The target is the toxin YoeB from Epilithonimonas: MARRRKLNWQFEAQQDRKEIFQYWNKKNKSKEYSKRLNQLFRRKTEALKDFPYNGHTTNLENVRVLVIEKYLIVYEIFEQEVLISRIWDGRRNPEILKLK

The starting design is an antibody Fv: VH: EVQLVQSGAEVKKPGASVKVSCKASGYTFTSYSMHWVRQAPGQGLEWIGGIVPIFGFAFYRRKFQGRVTMTADTSTSTVYMELSSLRSEDTAVYYCARFENGDMALAYWGQGTLVTVSS VL: DVQVTQSPSSLSASVGDRVTITCRSSESGSDSIGEIEISWYLHKPGKAPQLLIYEASNRASGVPDRFSGSGSGTDFTLTISSLQPEDFATYYCQQSSLESSTFGQGTKVEIK

In silico complex, binder last:
């Protein structure tokens, strides 16, 4: 019985995404770019349900990245889920970014 | 206060390899990508590739794919670029450079490393 | 592969002249939804390149007001409103993304 993996966003990744959208909304005084960026994030990450190994490998086993615009979407592959762990962006105090 | 200090000049023969280092200070090394740019005599600037040190994720211009390897040593805050199968047209000044935070513009540059390939 | 073309390849000018350099991007093969990121650099022999303009129109720290950038879409311009003796150099535009970057071929600005 083959099943498509579930896609889940870790709390920290959801916060990363919110902060990215707040940055662009403030910078552009408009929500248009962040809406387009969100659609792109959703489309590219939804594809991981079917193709979890399509992202670039990292120096950490089971951790891969998608390159989307100026961001790295960091995700982990488990037997029944793909977990979006963080969104890497050098503008958001990079010292806080840690992988487990 | 951001400083990028590169290794010294190298003279190599065709077919050899060269490994240039770039030691970073004045910022959190693992949090920014490092890029390499070269300029051959009488030529323009040419981007070679870059690396994201925290992930060990390197990316290269297609022209250099297969001949270049970029690595990072987080314990010494140093990035390395190794270029193999050297040819005379690889004679150039090689720069490491770092993006300004979020701007995709190379605001910080190393002093350059001259690599001469001659027989 | 993105191609970036500068014009002109070289020019001769006098101190005080207004100088205009253009940069055009091919946009080939991109899945980008944002504006093209163009930066401009000054480069003199024996020195590292110096960032002048980022995000098409923003001056980098310490860059004099005579330097300005403009443009959108695929066409961008660097303007030097009143050329000074220290401005004789080669200028490069650069289009960047997170994992890819392309420099223009350069524009050499020479004293007339």
């Amino acid at each position: 019985m083959a099943r498509r993996r579930k896609l889940n966003w870790q709390f920290e990744a959801q916060q990363d995404r919110k902060e990215i959208f707040q940055y662009w909304n403030k910078k552009n005084k408009s929500k248009e770019y962040s809406k387009r960026l969100n659609q792109l994030f959703r489309r590219k990450t939804e594809a991981l349900k079917d193709f979890p190994y399509n992202g670039h490998t990292t120096n950490l086993e089971n951790v891969r990245v998608l390159v989307i615009e100026k961001y790295l979407i960091v995700y982990e592959i488990f037997e029944q889920e793909v977990l979006i762990s963080r969104i890497w962006d050098g503008r958001r105090n990079p010292e806080i970014l840690k992988l487990k | 206060e951001v400083q990028l200090v590169q290794s010294g000049a190298e003279v190599k023969k065709p077919g050899a390899s060269v490994k240039v280092s770039c030691k970073a200070s004045g910022y959190t090394f693992t949090s920014y990508s490092m890029h390499w740019v070269r300029q051959a005599p009488g030529q323009g600037l040419e981007w070679i590739g870059g690396i994201v040190p925290i992930f060990g994720f390197a990316f290269y211009r297609r022209k250099f794919q297969g001949r270049v390897t970029m690595t990072a040593d987080t314990s010494t805050s140093t990035v390395y670029m190794e270029l193999s199968s050297l040819r005379s047209e690889d004679t150039a000044v090689y720069y490491c450079a770092r993006f300004e935070n979020g701007d995709m513009a190379l605001a910080y540059w190393g002093q350059g490393t001259l690599v001469t390939v001659s027989s | 592969d993105v191609q970036v073309t500068q014009s002109p390849s070289s020019l001769s000018a006098s101190v005080g002249d207004r100088v205009t350099i253009t940069c055009r991007s091919s946009e080939s093969g991109s899945d980008s939804i944002g504006e093209i990121e163009i930066s401009w650099y000054l480069h003199k022999p024996g020195k590292a390149p110096q960032l002048l303009i980022y995000e098409a129109s923003n001056r980098a720290s310490g860059v004099p007001d005579r330097f300005s950038g403009s443009g959108s879409g695929t066409d961008f311009t660097l303007t030097i409103s009143s050329l000074q003796p220290e401005d004789f150099a080669t200028y490069y535009c650069q289009q960047s993304s997170l994992e890819s970057s392309t420099f223009g071929q350069g524009t050499k600005v020479e004293i007339k």

Numbering runs sequentially along each chain, and antibody residues are marked heavy or light. All structures and effects described here come from computation, not experiment.

The site has a hydrophobic centre, where the target's strands present V67, L72, V74 and W88 to heavy V52, F55 and F57 of CDR-H2 and light L98 of CDR-L3. CDR-L1 meets a helical patch formed by target Y33, R36, L37 and L40. The target's loops add charged residues, including E69, K70, R91 and R92. Each design is made from the current lead and compared with it, beginning with the starting antibody.

Predicted affinity following light I33→V, in CDR-L1, turns out lower. The isoleucine rests against target Y33, R36, L37, L40 and E69, and its backbone hydrogen-bonds to E69. Valine is only one carbon shorter, yet the variant yields no reliable model of the complex. The helical patch probably needs the full reach of isoleucine, which stays.

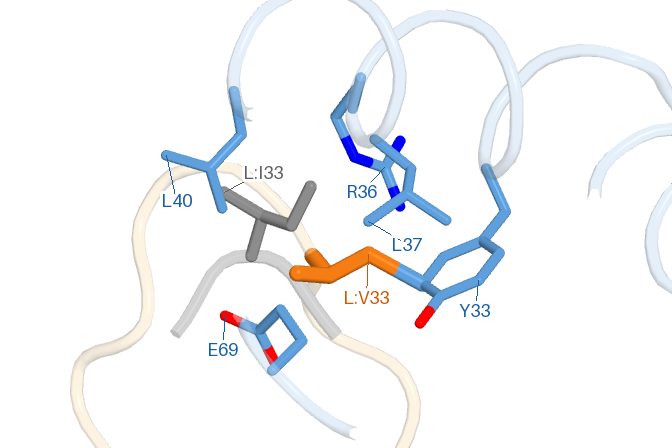
Light I33→V, with the old side chain in gray, the new one in orange, and target Y33, R36, L37, L40 and E69 in blue. These views use one predicted model apiece and draw its polar contacts as dashes; the text counts only contacts that most of the models share.

Once heavy I54→F is introduced in CDR-H2, the antibody is predicted to bind about as tightly as before. Isoleucine grazes target N59, W88 and L97, and phenylalanine grazes only N59. Elsewhere, light E99 gains a hydrogen bond to target H56, while heavy S31 and F57 lose contact with target P94 and V67, respectively. A larger hydrophobic group seems tolerated at this edge without adding anything, and it is not kept.

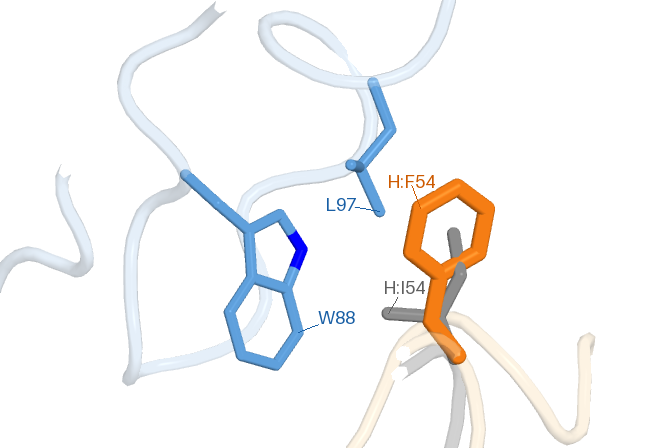
Heavy I54→F beside target W88 and L97.

Predicted affinity for the heavy S31→Y variant goes down. The small CDR-H1 serine lies against target P94, whereas with tyrosine the bound arrangement is uncertain. The ring may be too bulky to sit beside this target loop, though there are no dependable new contacts to confirm that. The lead is unchanged.

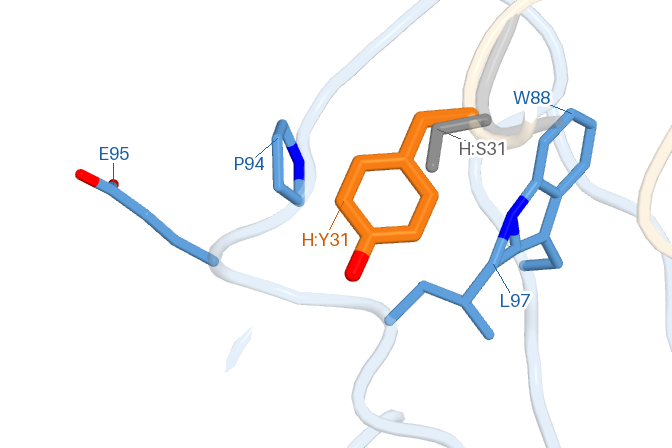
Heavy S31→Y with target W88, P94, E95 and L97.

In the light E99→F variant, the modelled interaction with the target is weakened. This CDR-L3 glutamate leans on target V67, a neighbour that might seem to suit phenylalanine, but the variant cannot be placed on the target with confidence. The position may prefer a flexible side chain with a polar tip, and glutamate remains.

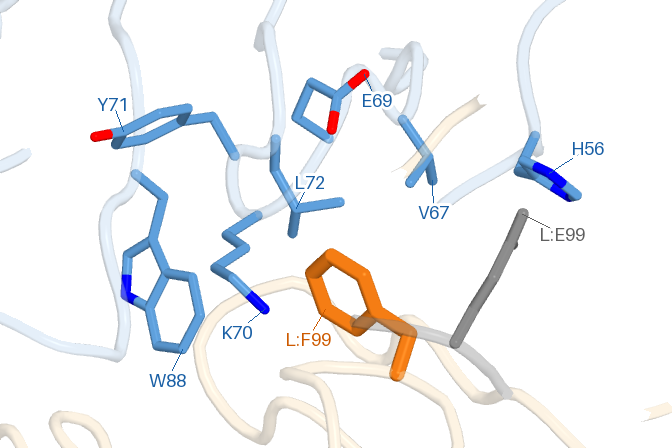
Light E99→F among target residues including H56, V67, K70 and L72.

Computed affinity following heavy S31→D and heavy F99→H, in CDR-H1 and CDR-H3, turns out higher. The aspartate gives up serine's contact with target P94 and sits loosely by target W88 and R92. The histidine just reaches target G90, where phenylalanine had no lasting contact, and heavy G102 gains a backbone-to-backbone hydrogen bond with target R91. An acid and a polar ring plausibly suit this arginine-bearing loop, although neither mutation can be credited alone. The pair becomes part of the current lead.

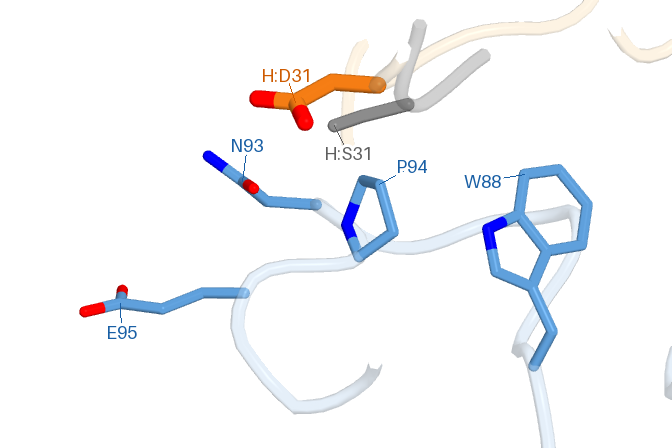
Heavy S31→D with target W88, N93, P94 and E95.

Once heavy F55→M is introduced, the antibody is expected to be a much weaker binder. The CDR-H2 phenylalanine nestles among target T58, L72, V74 and W88. Methionine preserves the backbone hydrogen bond with target N59 but packs only against W88, which heavy V52 now ceases to engage. Light E37 also switches its salt bridge from target K70 to R91. A flexible chain apparently fills this hollow less well than a flat ring, and the mutation is dropped.

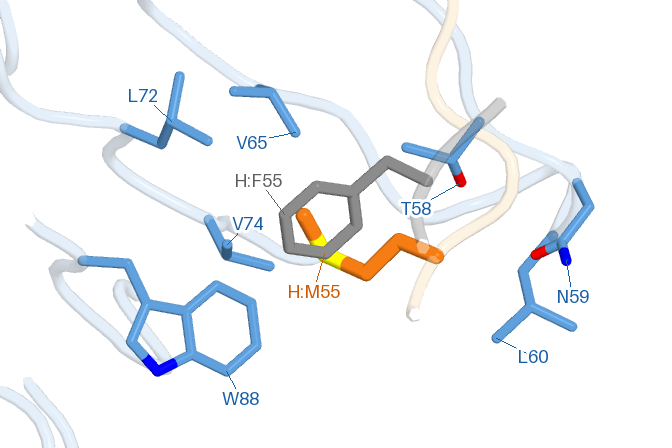
Heavy F55→M amid target T58, N59, L72, V74 and W88.

Predicted affinity for the variant combining heavy S33→G and light G34→I falls sharply. In the lead, the CDR-H1 serine skims target W88 and the CDR-L1 glycine hydrogen-bonds through its backbone to target E69. No trustworthy complex emerges for the variant. A branched residue may disturb a turn that glycine allows, or the new glycine may loosen CDR-H1; the effects cannot be separated. Neither mutation is carried forward.

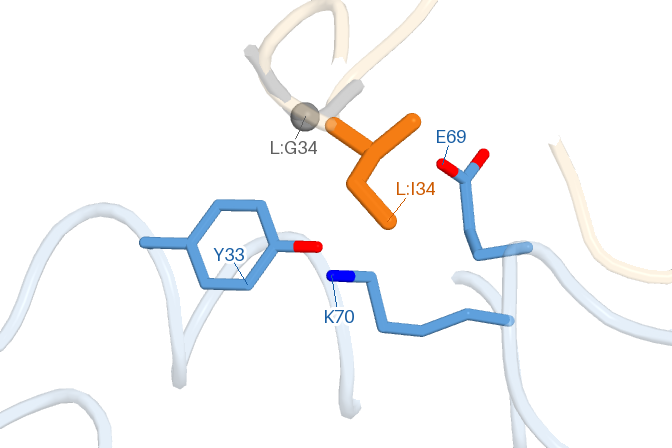
Light G34→I near target Y33, E69 and K70.

In the heavy V52→L variant, the computed interaction is greatly weakened. Valine, in CDR-H2, touches both target L72 and W88. Leucine keeps only W88, and a new contact between heavy D31 and target N93 does not compensate. Since both side chains are hydrophobic, shape is the likely cause: valine is shorter and branches closer to the backbone. It stays in the lead.

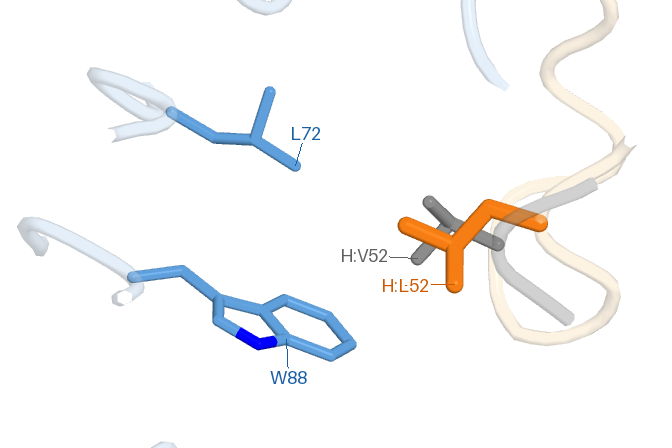
Heavy V52→L against target L72 and W88.

Modelled affinity following heavy F55→I turns out lower. The backbone bond with target N59 survives, but isoleucine reaches only target T58, letting go of L72, V74 and W88. Heavy F57 also loses target V65, while light E55 gains a salt bridge with target R91. As with methionine, hydrophobic character alone seems unable to replace the breadth of the ring, so phenylalanine is retained.

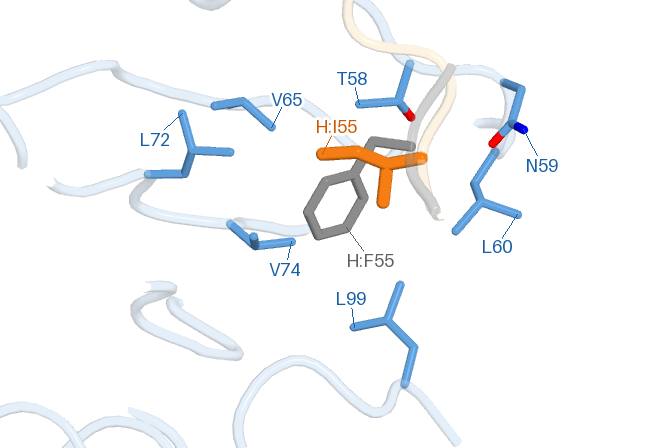
Heavy F55→I with target T58, N59, V65, L72 and V74.

Once light S97→E is introduced in CDR-L3, the antibody is predicted to become a tighter binder. Serine scarcely reaches target K70, whereas the longer, negatively charged glutamate forms a salt bridge with it. Light E37, previously paired with that lysine, turns to target R91. Both basic residues now have an acidic partner, which probably accounts for the gain. This design becomes the current lead.

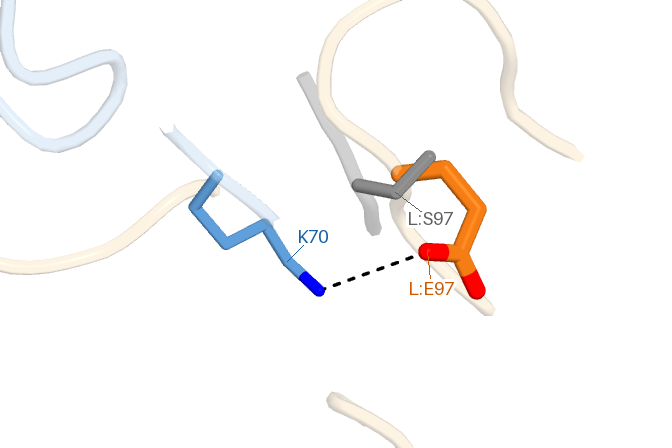
Light S97→E next to target K70.

Predicted affinity for the variant with heavy Y32→T and heavy S33→K, both in CDR-H1, drops steeply. Tyrosine lies against target R92, but threonine merely brushes target N93. The lysine finds no steady partner, where serine lightly touched target W88. Heavy V52, F55 and F57 also lose target W88, L72 and V67, respectively, although heavy F59 picks up target H56 and V67. Both the missing ring and a positive charge near a basic loop could contribute, and the pair is discarded.

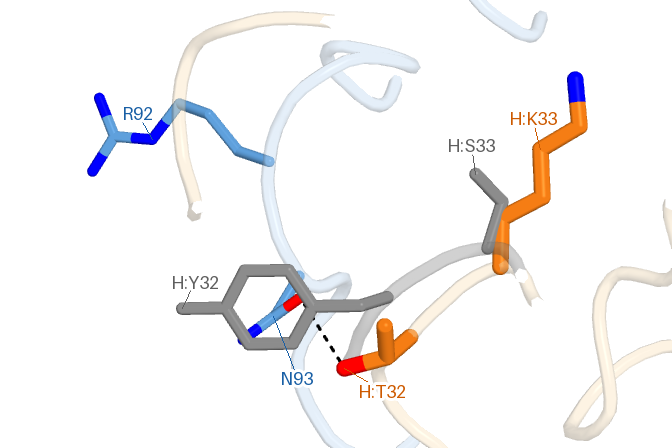
Heavy Y32→T and heavy S33→K with target R92 and N93.

In the heavy I54→T variant, the predicted interaction is much weakened. Isoleucine has only glancing contacts with target N59, W88 and K100, and threonine has none that persist. These small direct losses hardly explain the result, but heavy V52 also parts from target W88, and heavy H99 from target R91. Given that phenylalanine is tolerated, hydrophobic bulk here may support the surrounding interface. Isoleucine is kept.

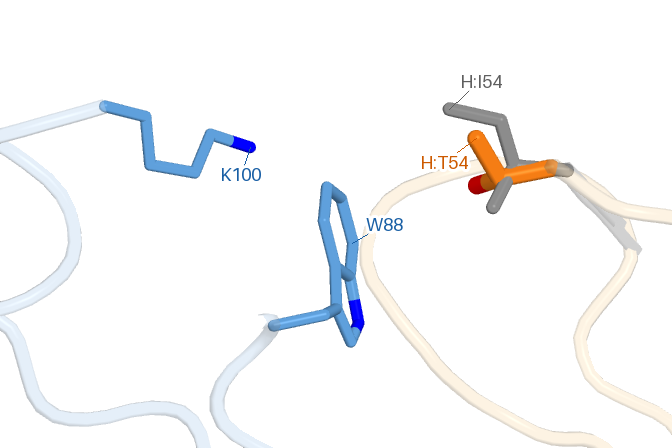
Heavy I54→T near target W88 and K100.

Computed affinity following light G34→M and light E99→L turns out far lower. Methionine retains the backbone bond to target E69 and adds packing against target W24, Y33, E69, K70 and Y71. Leucine still touches target V67 but lacks the hydrogen bond that glutamate makes to target H56 in the lead. Meanwhile heavy F55 loses target L72, heavy F57 loses target V67, and light I33 loses target L40. The new contacts seem to come at the expense of established ones, and the lead stands.

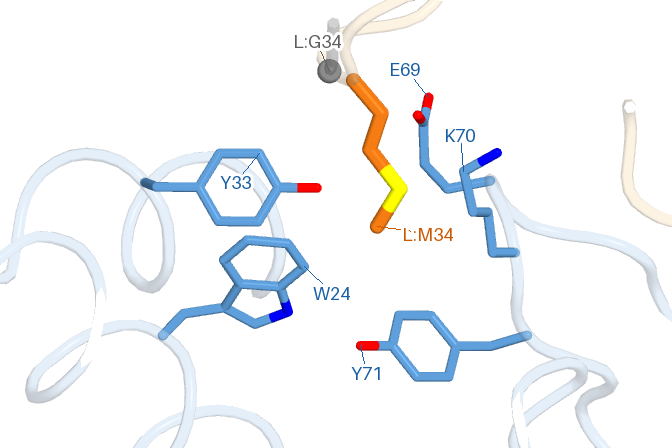
Light G34→M among target W24, Y33, E69, K70 and Y71.

Once heavy D31→P and heavy F55→M are introduced, the antibody is expected to bind far more weakly. In the current lead, the aspartate holds target R92 by a salt bridge and a backbone hydrogen bond; proline forfeits both and only skims target W88. Methionine this time contacts target T58, V65, V74 and W88 and stays bonded to N59, but again misses L72. Because methionine is already unfavorable alone, proline's share of the loss is unknown. Neither is adopted.

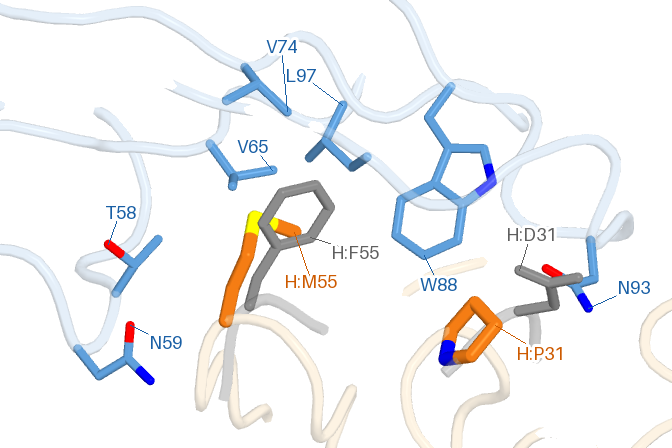
Heavy F55→M and heavy D31→P with target T58, N59, V65, V74, W88 and N93.

Predicted affinity for the light S32→R variant goes up. The CDR-L1 serine makes marginal contact with target E69, and arginine places its positive charge near target K70, normally an unfavorable arrangement. Light S96 gains a backbone hydrogen bond to K70, while light E37 loses its salt bridge with target R91. The nearby loops may settle more favorably, but the contacts do not clearly explain the gain. Arginine joins the current lead.

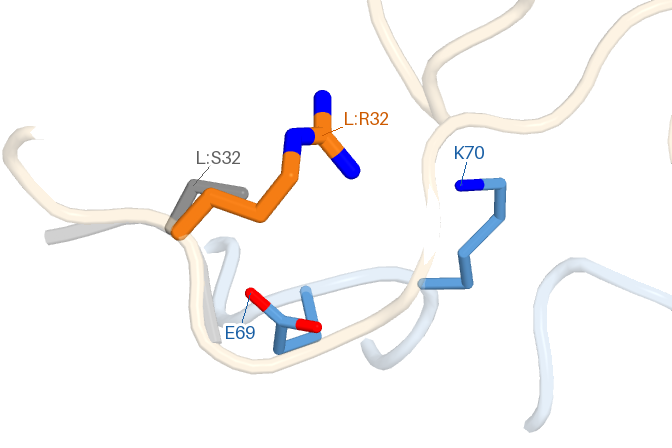
Light S32→R beside target E69 and K70.

In the variant with heavy M104→Q and light E37→S, the modelled interaction is weakened. The CDR-H3 methionine lies along target K70 and R91, and glutamine trades this packing for a hydrogen bond to the backbone of target G90. In CDR-L1, serine loses glutamate's packing and salt bridge with K70 and only grazes R91. Light E55 gains a salt bridge with R91, and light R32 no longer sits close to K70, yet this is not enough. Stripping partners from the target lysine is the likely cost, and both mutations are rejected.

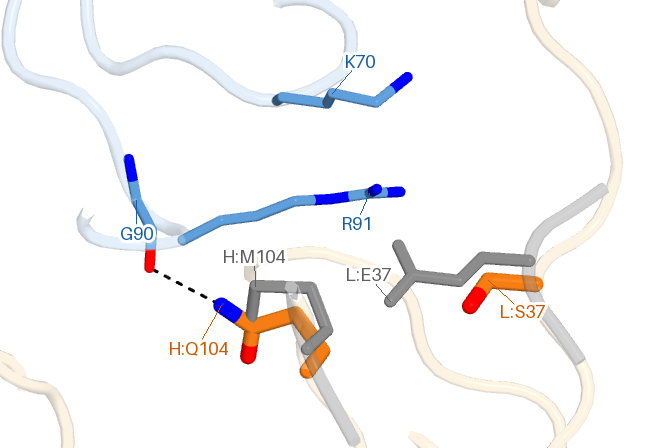
Heavy M104→Q and light E37→S with target K70, G90 and R91.

The best design overall carries heavy S31→D, heavy F99→H, light S32→R and light S97→E. Its interface is modelled with confidence, and it is predicted to bind far better than the starting antibody.

Its sequence is: VH: EVQLVQSGAEVKKPGASVKVSCKASGYTFTDYSMHWVRQAPGQGLEWIGGIVPIFGFAFYRRKFQGRVTMTADTSTSTVYMELSSLRSEDTAVYYCARHENGDMALAYWGQGTLVTVSS VL: DVQVTQSPSSLSASVGDRVTITCRSSESGSDRIGEIEISWYLHKPGKAPQLLIYEASNRASGVPDRFSGSGSGTDFTLTISSLQPEDFATYYCQQSELESSTFGQGTKVEIK

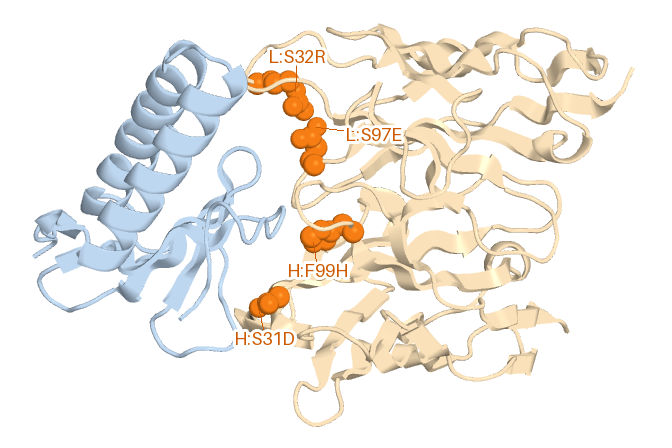
The whole final complex, with the target in pale blue, the antibody in pale orange, and side chains that differ from the start as orange spheres.

Against this target, the predictions favor a closely fitted hydrophobic centre. It consists of an aromatic ring at heavy 55 against target T58, L72, V74 and W88, a compact valine at heavy 52, and a sizeable hydrophobic residue at heavy 54. Heavy F57 and light L98 complete the cover over target V67 and L72, although neither is tested by mutation. At the helical patch, isoleucine is favored at light 33, and glycine is the safest choice at light 34, with both backbones bonding to target E69.

Around the centre, the predictions favor giving the target's basic side chains both acidic partners and surfaces to lie against. Light E37 and E97 pair with target K70, and heavy M104 packs along K70 and R91. Heavy D31 and Y32 hold target R92, while heavy H99 and G102 bond to the backbone of target G90 and R91. Arginine at light 32 is also favored, a reminder that charge matching is only a guide. The changes to avoid are trimming or reshaping the hydrophobic anchors, placing large aromatic rings at heavy 31 or light 99, removing the partners of target K70 and R92, and adding peripheral contacts at the cost of packing on target L72 and W88.